# A minibinder against a pyridoxamine 5'-phosphate oxidase domain protein

The target was a pyridoxamine 5'-phosphate oxidase N-terminal domain-containing protein. Its site combined a basic patch of arginines and a lysine, an exposed stretch of backbone, and a histidine-lined surface.

Target sequence: MATWREFEDEAPELAAEVKRRFQLHESHVLATLRRDGAPRVSGSEVAFHDPDLVFGSMPDARKADDLRRDGRCAIHAHPADGDAKVAGVARELTDPAARAAAGAEPAGEDYAFRLDLTDAVLTTVDQERQLLIVQLWQPGRGVRITERH

Starting binder, 65 residues: MKKRKYKILNLELDGFTIEVVYDLNDKEYDPVFVYDEDGDEIPSAGDHDGASSLEELVELIKASQ

This is the structural model for those sequences.
């Protein structure tokens, strides 16, 4: 798994485009795991506080309980901005200094998470060649490009 | 294997435009995208997951504004 900064270091062009798409809207799609393993899909903000991609929620949110139980999650950028997504494990920030560094209130009651990334995917259209370009990044494996007609 | 059923609802209620997932098993609403009357995003609305009715969801959104 990797931090956002490690993603940027390994795949700077891909990370920049994924970040740009996340910054075009305030709300994104967060997928978490319910107690029985079924998915929950809900809206979430994201923020970039080097070295981390950070997200949070109000203290009573069900998605936050999901993440404390099992941190596996994925975040898809708002679909109006195309197909950029990240996946990984949410790590709760409980230390006041760590929370402050991530832009959260140091002693606040809101949940704050950083994402330990397992992968990132960007899907784009090559209009000239009439195909989809799928870029997959995984920590330590670089970027793999697949073309689909 | 457990079957879990969802509906995706896109609706307008009390001046909000709401895209929400309804879980038919737990009978709960999980908001995905919510916009105000001006079309501006209300990104915190996604924190009001698990509401048992759309009326409750809208009241939670109003209270957080």
């Amino acid at each position: 798994m990797a931090t956002w900064r490690e993603f940027e270091d390994e795949a700077p062009e891909l990370a920049a485009e994924v970040k740009r798409r996340f910054q075009l809207h305030e709300s994104h799609v967060l997928a978490t795991l319910r107690r029985d393993g079924a998915p929950r899909v809900s809206g979430s903000e994201v923020a970039f506080h080097d070295p981390d991609l950070v997200f949070g929620s109000m203290p009573d949110a069900r998605k936050a309980d999901d993440l404390r139980r099992d941190g596996r999650c994925a975040i898809h950028a708002h679909p109006a901005d195309g197909d950029a997504k990240v996946a990984g494990v949410a790590r709760e920030l409980t230390d006041p200094a760590a929370r402050a560094a991530a832009g959260a209130e140091p002693a606040g009651e809101d949940y704050a998470f950083r994402l330990d990334l397992t992968d990132a995917v960007l899907t784009t259209v090559d209009q000239e060649r009439q195909l989809l370009i799928v870029q997959l990044w995984q920590p330590g494996r670089g970027v793999r490009i697949t073309e689909r007609h | 294997m457990k079957k879990r059923k969802y509906k995706i609802l896109n609706l307008e209620l009390d001046g909000f435009t709401i895209e929400v997932v309804y879980d038919l098993n737990d009978k709960e609403y999980d908001p995905v995208f919510v916009y105000d009357e001006d079309g501006d995003e209300i990104p915190s609305a996604g924190d009001h997951d698990g509401a048992s009715s759309l009326e409750e969801l809208v009241e939670l959104i109003k209270a957080s504004q």

All structures were computer models, and every binding outcome was predicted from them rather than measured. Each trial mutated the baseline, meaning the best binder so far.

## The binder's strands and flanking loops

Trial 1 combined E28K, D30Q, V32I and P43H. The two acids had formed salt bridges with target Arg62, Arg34 and Arg40, while the valine touched target Val41 and the proline target Glu26 and Glu45. The mutations made predicted binding far worse. No reliable pose emerged, plausibly because the binder's charge no longer complemented the arginines.

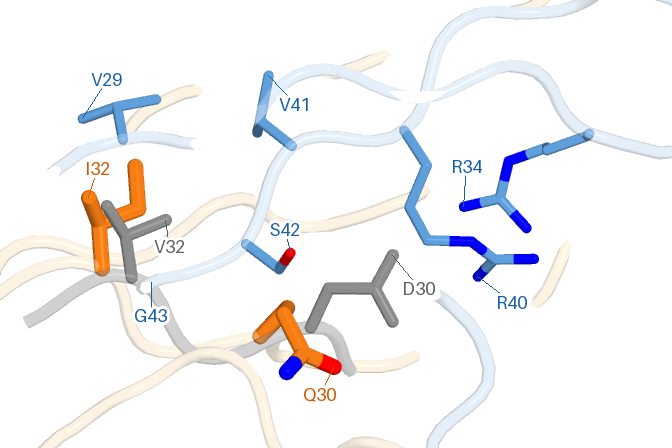
V32I and D30Q near target Arg34, Arg40 and Val41, with old side chains gray, new ones orange and target residues blue. Here and below, any dashes link polar atoms that lie close in one sampled model; the description keeps to bonds found in a majority of the models.

Trial 2 made D23E, E28L, F33M and S64T. Binder Asp23 and Glu28 had paired with target Arg34 and Arg62, and binder Ser64 had no steady partner. The phenylalanine had nestled among target Ser27, His28, Val29, His78 and Pro79. This set sharply weakened computed affinity. The pose became uncertain, perhaps through losing both an acid and a well-seated ring.

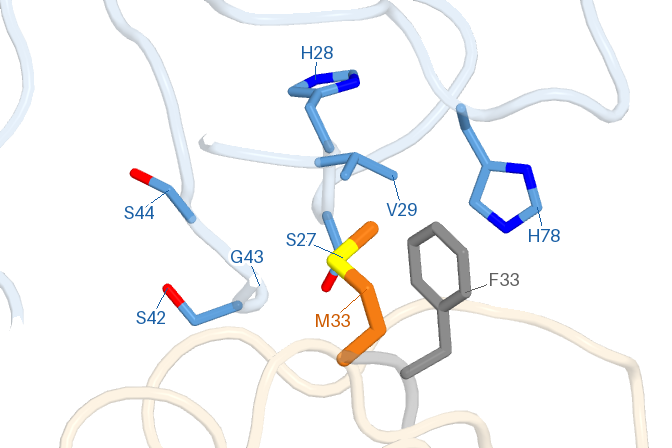
F33M overlaid on the baseline pose, near target His28, Val29 and His78.

Trial 3 introduced K2R, R4M, Y35N and P43H. The lysine had no steady contact, but the arginine had paired with target Asp36, the tyrosine hydrogen-bonded to target His78, and the proline touched target Glu26 and Glu45. Together the mutations greatly impaired modelled binding. Placement was unreliable, and loss of the polar links may have contributed.

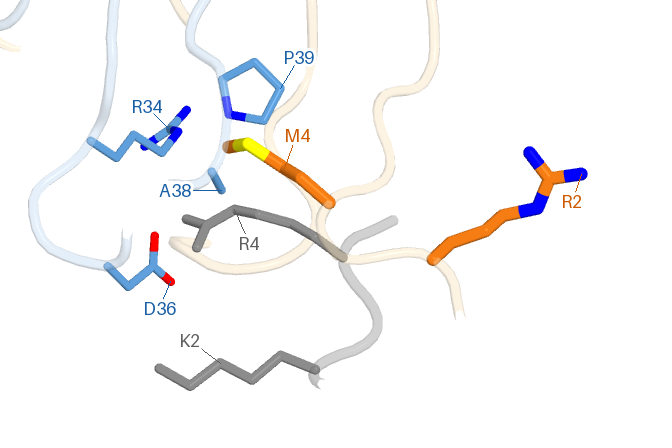
R4M and K2R overlaid on the baseline pose, near target Arg34 and Asp36.

Trial 4 paired S44N with H48F. The serine had grazed target Glu45 and Met58, and the histidine had rested against that methionine. The variant was predicted to be a much weaker binder than the baseline. Binder Asn44 gained hydrogen bonds to target Glu45, but binder Phe48 found no steady partner, and binder Glu41 and Pro43 lost their packing against target Glu26. The loop may have shifted at a net cost, though neither mutation could be blamed alone.

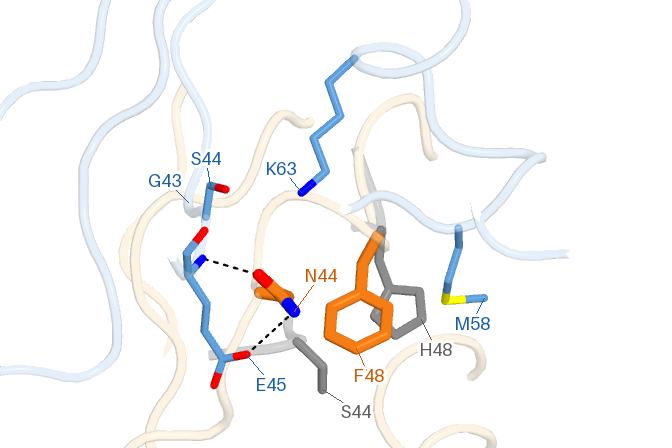
S44N and H48F near target Glu45 and Met58.

Trial 5 made P43E and D47G. The proline had lain against target Glu26 and Glu45, while the aspartate bonded to the backbone of target Met58 and paired with target Lys63. The changes made expected binding far worse, with no dependable pose. A new acid among glutamates and a missing acid beside lysine were both plausible causes.

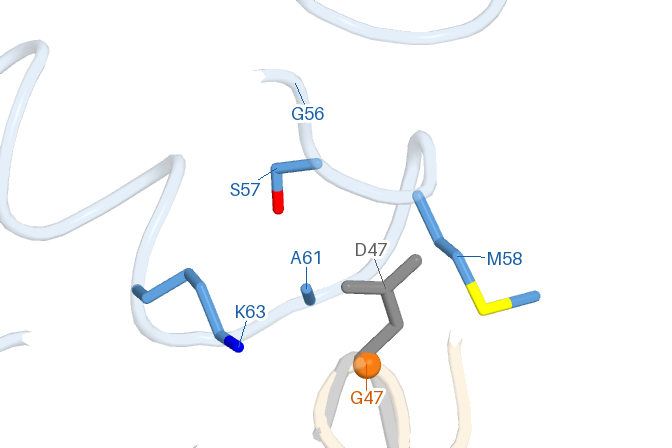
D47G near target Ser57, Met58 and Lys63.

Trial 6 combined R4L and G46P. The arginine had contacted target Arg34, Asp36 and Ala38, and the glycine had brushed target Ser42, Gly43 and Lys63. Predicted affinity fell steeply. The model could not settle the complex, possibly because proline restricted a loop conformation that glycine allowed.

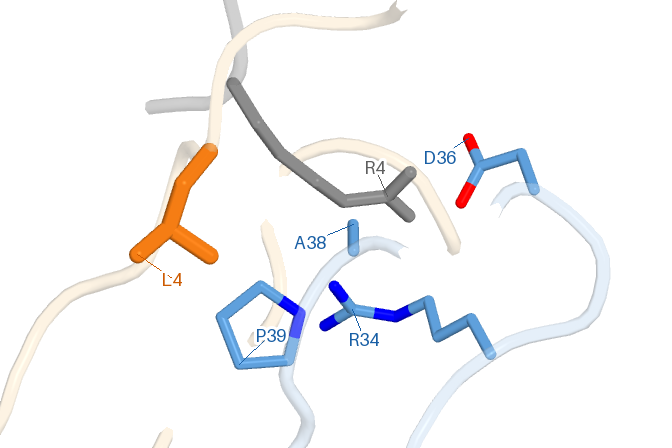
R4L near target Arg34, Asp36 and Ala38.

Trial 7 made E28D and D49A. The glutamate had reached target Arg62, and the aspartate had hydrogen-bonded to the backbone of target Arg62 and Lys63. The pair severely impaired computed binding and left the pose unresolved. The shorter acid may have fallen out of reach, and alanine's side chain could not accept hydrogen bonds.

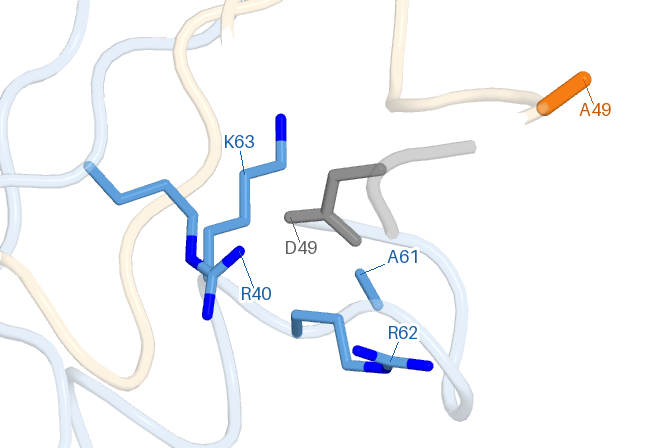
D49A overlaid on the baseline pose, near target Ala61, Arg62 and Lys63.

## The target's Glu26 loop and basic patch

Trial 8 introduced D30W, E41H, S44Y and D47F. The aspartates had paired with target Arg34, Arg40 and Lys63, the glutamate bonded to the backbone of target Glu26 and Ser27, and the serine made only glancing contact. This variant was a far weaker binder in the prediction. No trustworthy pose remained, suggesting that bulky rings substituted poorly for the acids.

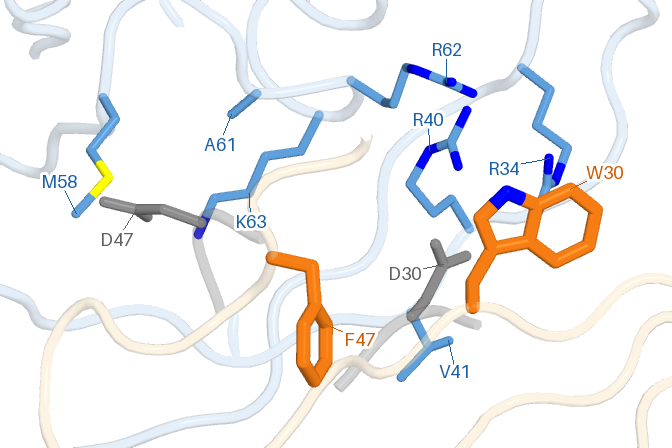
D47F and D30W overlaid on the baseline pose, near target Arg34, Arg40 and Lys63.

Trial 9 combined P31T, V32T, E41Q and G50K. The proline had shared a backbone hydrogen bond with target Gly43, and the valine touched target Val41. The glutamate had held the target's Glu26 loop, and the glycine skimmed target Arg62. The mutations made modelled binding much worse and the pose uncertain. Altered strand geometry or a lysine beside arginine could have been responsible.

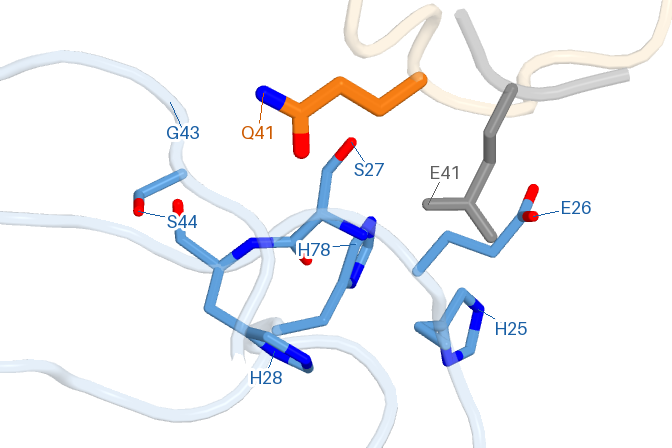
E41Q overlaid on the baseline pose, near target His25, Glu26 and Ser27.

Trial 10 made V21K, D30W, E41K and S44Y. The valine and serine had only light contacts, whereas the aspartate bridged target Arg34 and Arg40 and the glutamate held the target's Glu26 loop. Expected affinity dropped sharply. The binder could not be placed reliably, consistent with a cost for making it more positive against a basic site.

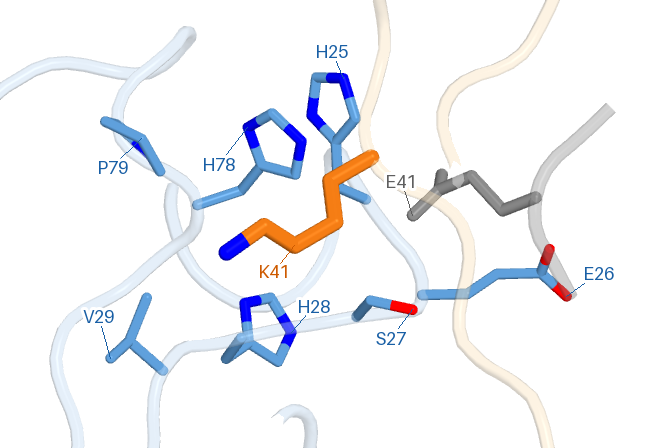
E41K overlaid on the baseline pose, near target His25, Glu26 and Ser27.

Trial 11 introduced K2F, E41L, P43Q and D47A. The lysine had no steady partner, the glutamate and proline had touched target Glu26, and the aspartate had engaged target Ser57, Met58 and Lys63. These changes greatly impaired predicted binding. No clear pose emerged, perhaps because leucine and alanine could not replace the acids' hydrogen bonds.

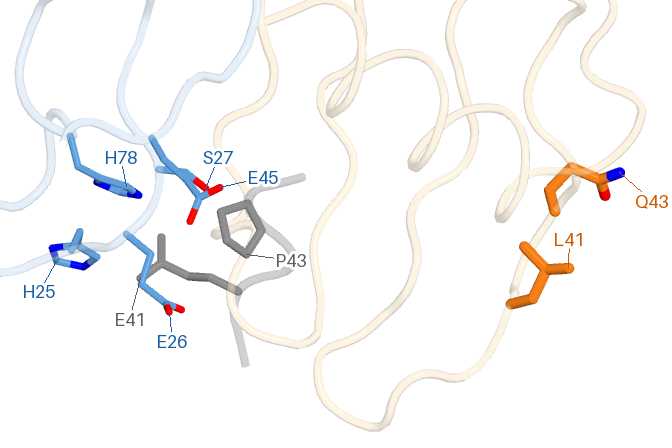
E41L and P43Q overlaid on the baseline pose, near target Glu26 and Glu45.

Trial 12 paired K2I with D49N. The lysine had lacked steady contacts, while the aspartate touched target Ala61 and bonded to the backbone of target Arg62 and Lys63. The variant was computed to be much weaker than the baseline, still the starting design. Binder Ile2 grazed target Asp36, and binder Asn49 kept the hydrogen bonds but lost target Ala61. Binder Glu28 gained a bridge to target Arg40, while binder Pro43 left target Glu26. Charge at binder position 49 may have mattered beyond hydrogen bonding, although D49N was not tested alone.

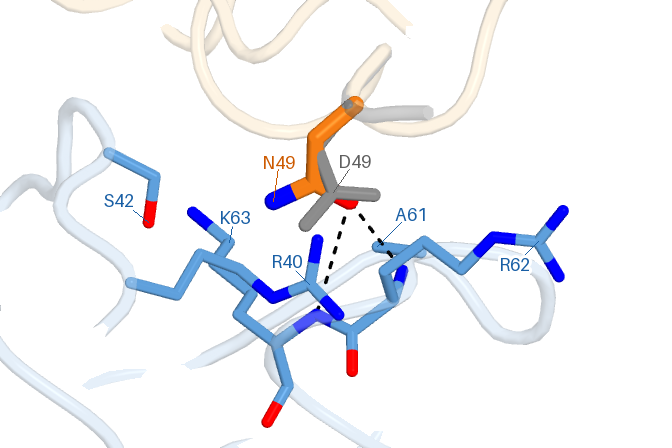
D49N near target Ala61, Arg62 and Lys63.

## Around target Pro39, His78 and Arg40

Trial 13 combined R4Y, D26H, D38N and H48F. Binder Arg4 had paired with target Asp36 but sat near the like charge of target Arg34, the salt-bridge partner of binder Asp26. Binder Asp38 had no steady contact, and the histidine touched target Met58. The mutations made predicted binding better, and all four entered the baseline.

Binder Tyr4 lay against target Ala38 and Pro39, and binder His26 touched target Arg34 and hydrogen-bonded to target Asp36. Unlike in trial 4, binder Phe48 kept contact with target Met58. Binder Glu28 and Ser44 gained polar links to target Arg40 and Glu45 respectively, though some packing was lost elsewhere. Relief of repulsion between arginines may have helped, but no single mutation could be credited.

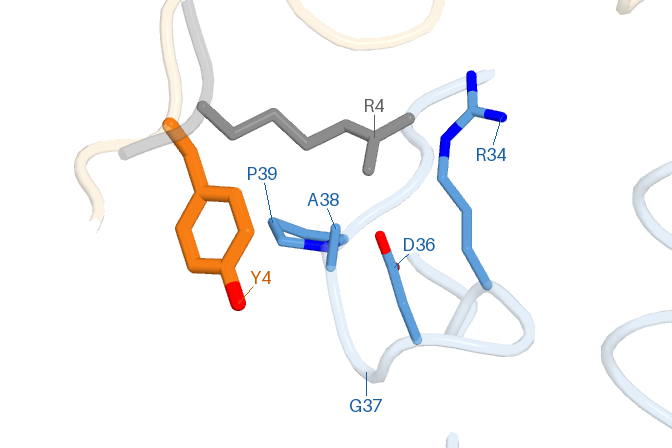
R4Y near target Arg34, Asp36, Ala38 and Pro39.

Trial 14 made Y6F, D30L, F33L and F48E. The tyrosine had bonded to the backbone of target Pro39, the aspartate bridged target Arg34 and Arg40, and the phenylalanines covered the target's His78 surface and Met58. The set strongly weakened modelled affinity. On the binder, Phe6 offered only packing, Leu30 lost the salt bridges, and Glu48 had no steady partner. Binder Leu33 no longer reached target His28 or Val29, and the backbone bond to target Gly43 disappeared. These losses probably outweighed the contacts gained nearby.

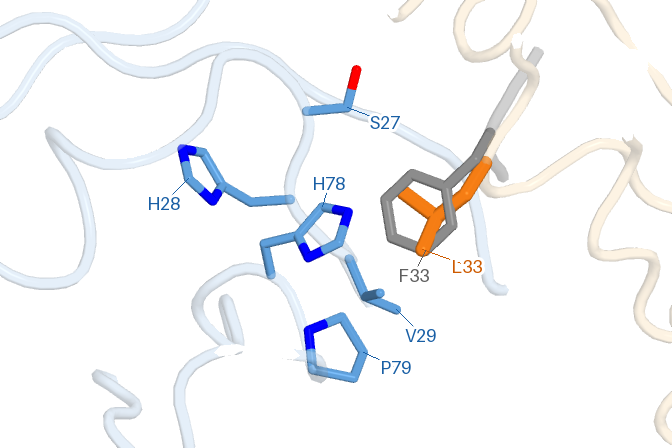
F33L near target His28, Val29, His78 and Pro79.

Trial 15 introduced V21I, H26E, F33Y and D47S. The valine had brushed target Val41, and the histidine had bonded to target Asp36. The phenylalanine had covered the target's His78 surface, and the aspartate paired with target Lys63. The combination severely impaired expected binding, leaving no credible pose. Possible causes included repulsion from target Asp36, a crowded hydroxyl and the lost salt bridge.

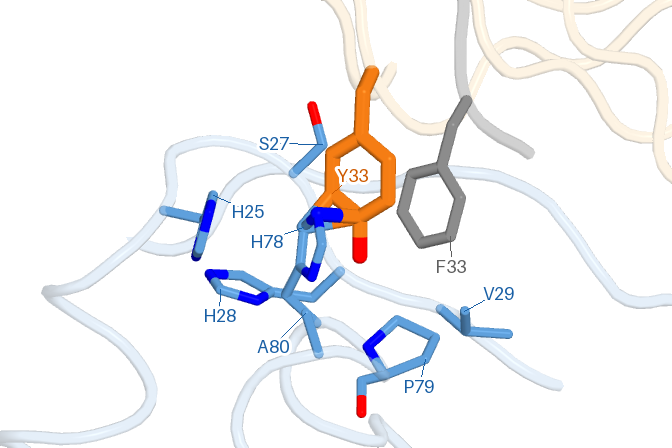
F33Y near target His28, Val29, His78 and Pro79.

Trial 16 paired K3E with N10K, at loop and strand positions without steady target contacts. The variant was predicted to be a stronger binder than the baseline, and both mutations were kept. Neither new side chain engaged the target, although binder Glu41 gained a hydrogen bond to target Ser27. The contacts did not clearly explain the gain.

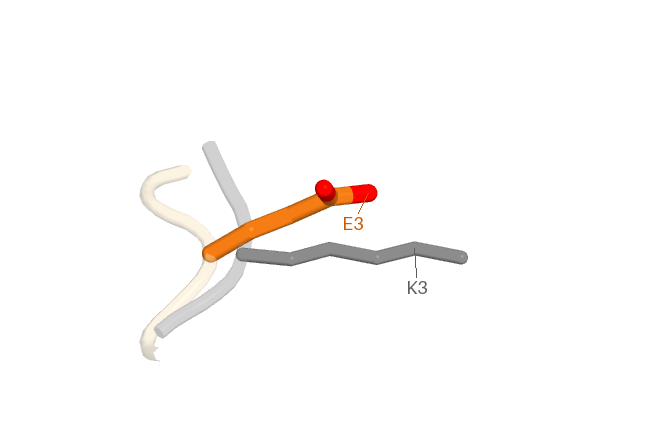
K3E, with no target residue close enough to be drawn.

Trial 17 made K2W and D30G. In this baseline the lysine bonded to the backbone of target Asp36, and the aspartate still bridged target Arg34 and Arg40. The pair made computed binding far worse. The pose was unreliable, plausibly because glycine removed the salt bridges and loosened the strand.

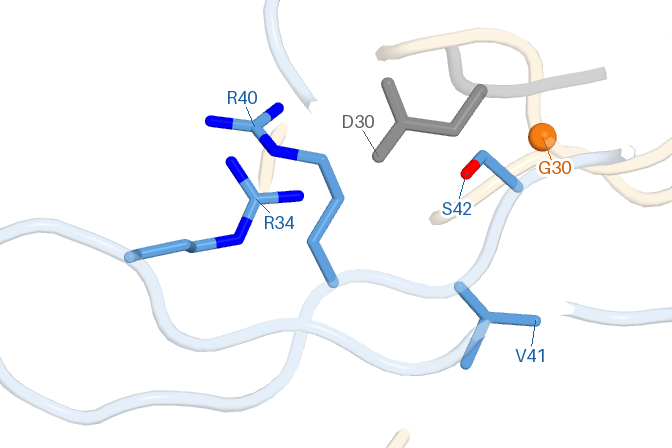
D30G near target Arg34 and Arg40.

## The whole interface

The best design came from trial 16 and carried K3E, R4Y, N10K, D26H, D38N and H48F. It was predicted to bind better than the start, with a confidently modelled interface.

Final sequence: MKEYKYKILKLELDGFTIEVVYDLNHKEYDPVFVYDENGDEIPSAGDFDGASSLEELVELIKASQ

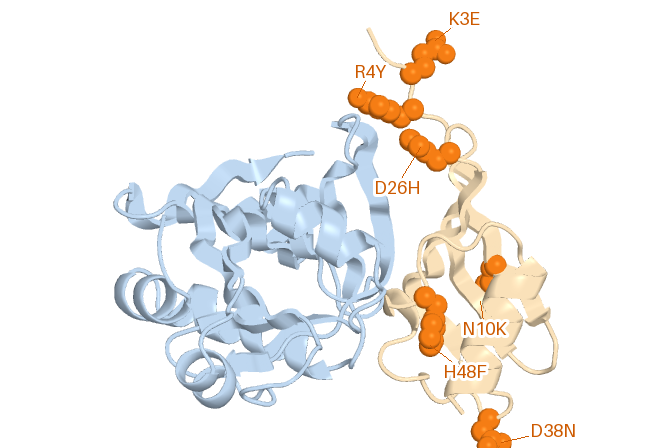
The final complex, with the target pale blue, the binder pale orange and side chains that differ from the start as orange spheres.

The predictions favored a binder with acids at Asp23, Glu28, Asp30, Asp47 and Asp49, facing target Arg34, Arg40, Arg62 and Lys63. They also favored keeping binder Phe33 on the histidine-lined surface, the backbone of binder Pro31 against target Gly43, and hydrogen-bonding side chains at binder Tyr6, Tyr35 and Glu41. Rings at binder positions 4, 26 and 48 were favored as part of one combination.

They disfavored sets that neutralized or reversed those acids, replaced binder Phe33, or changed binder Pro43 or Gly46. Because every trial altered several residues, these preferences applied more firmly to the overall pattern than to any one position.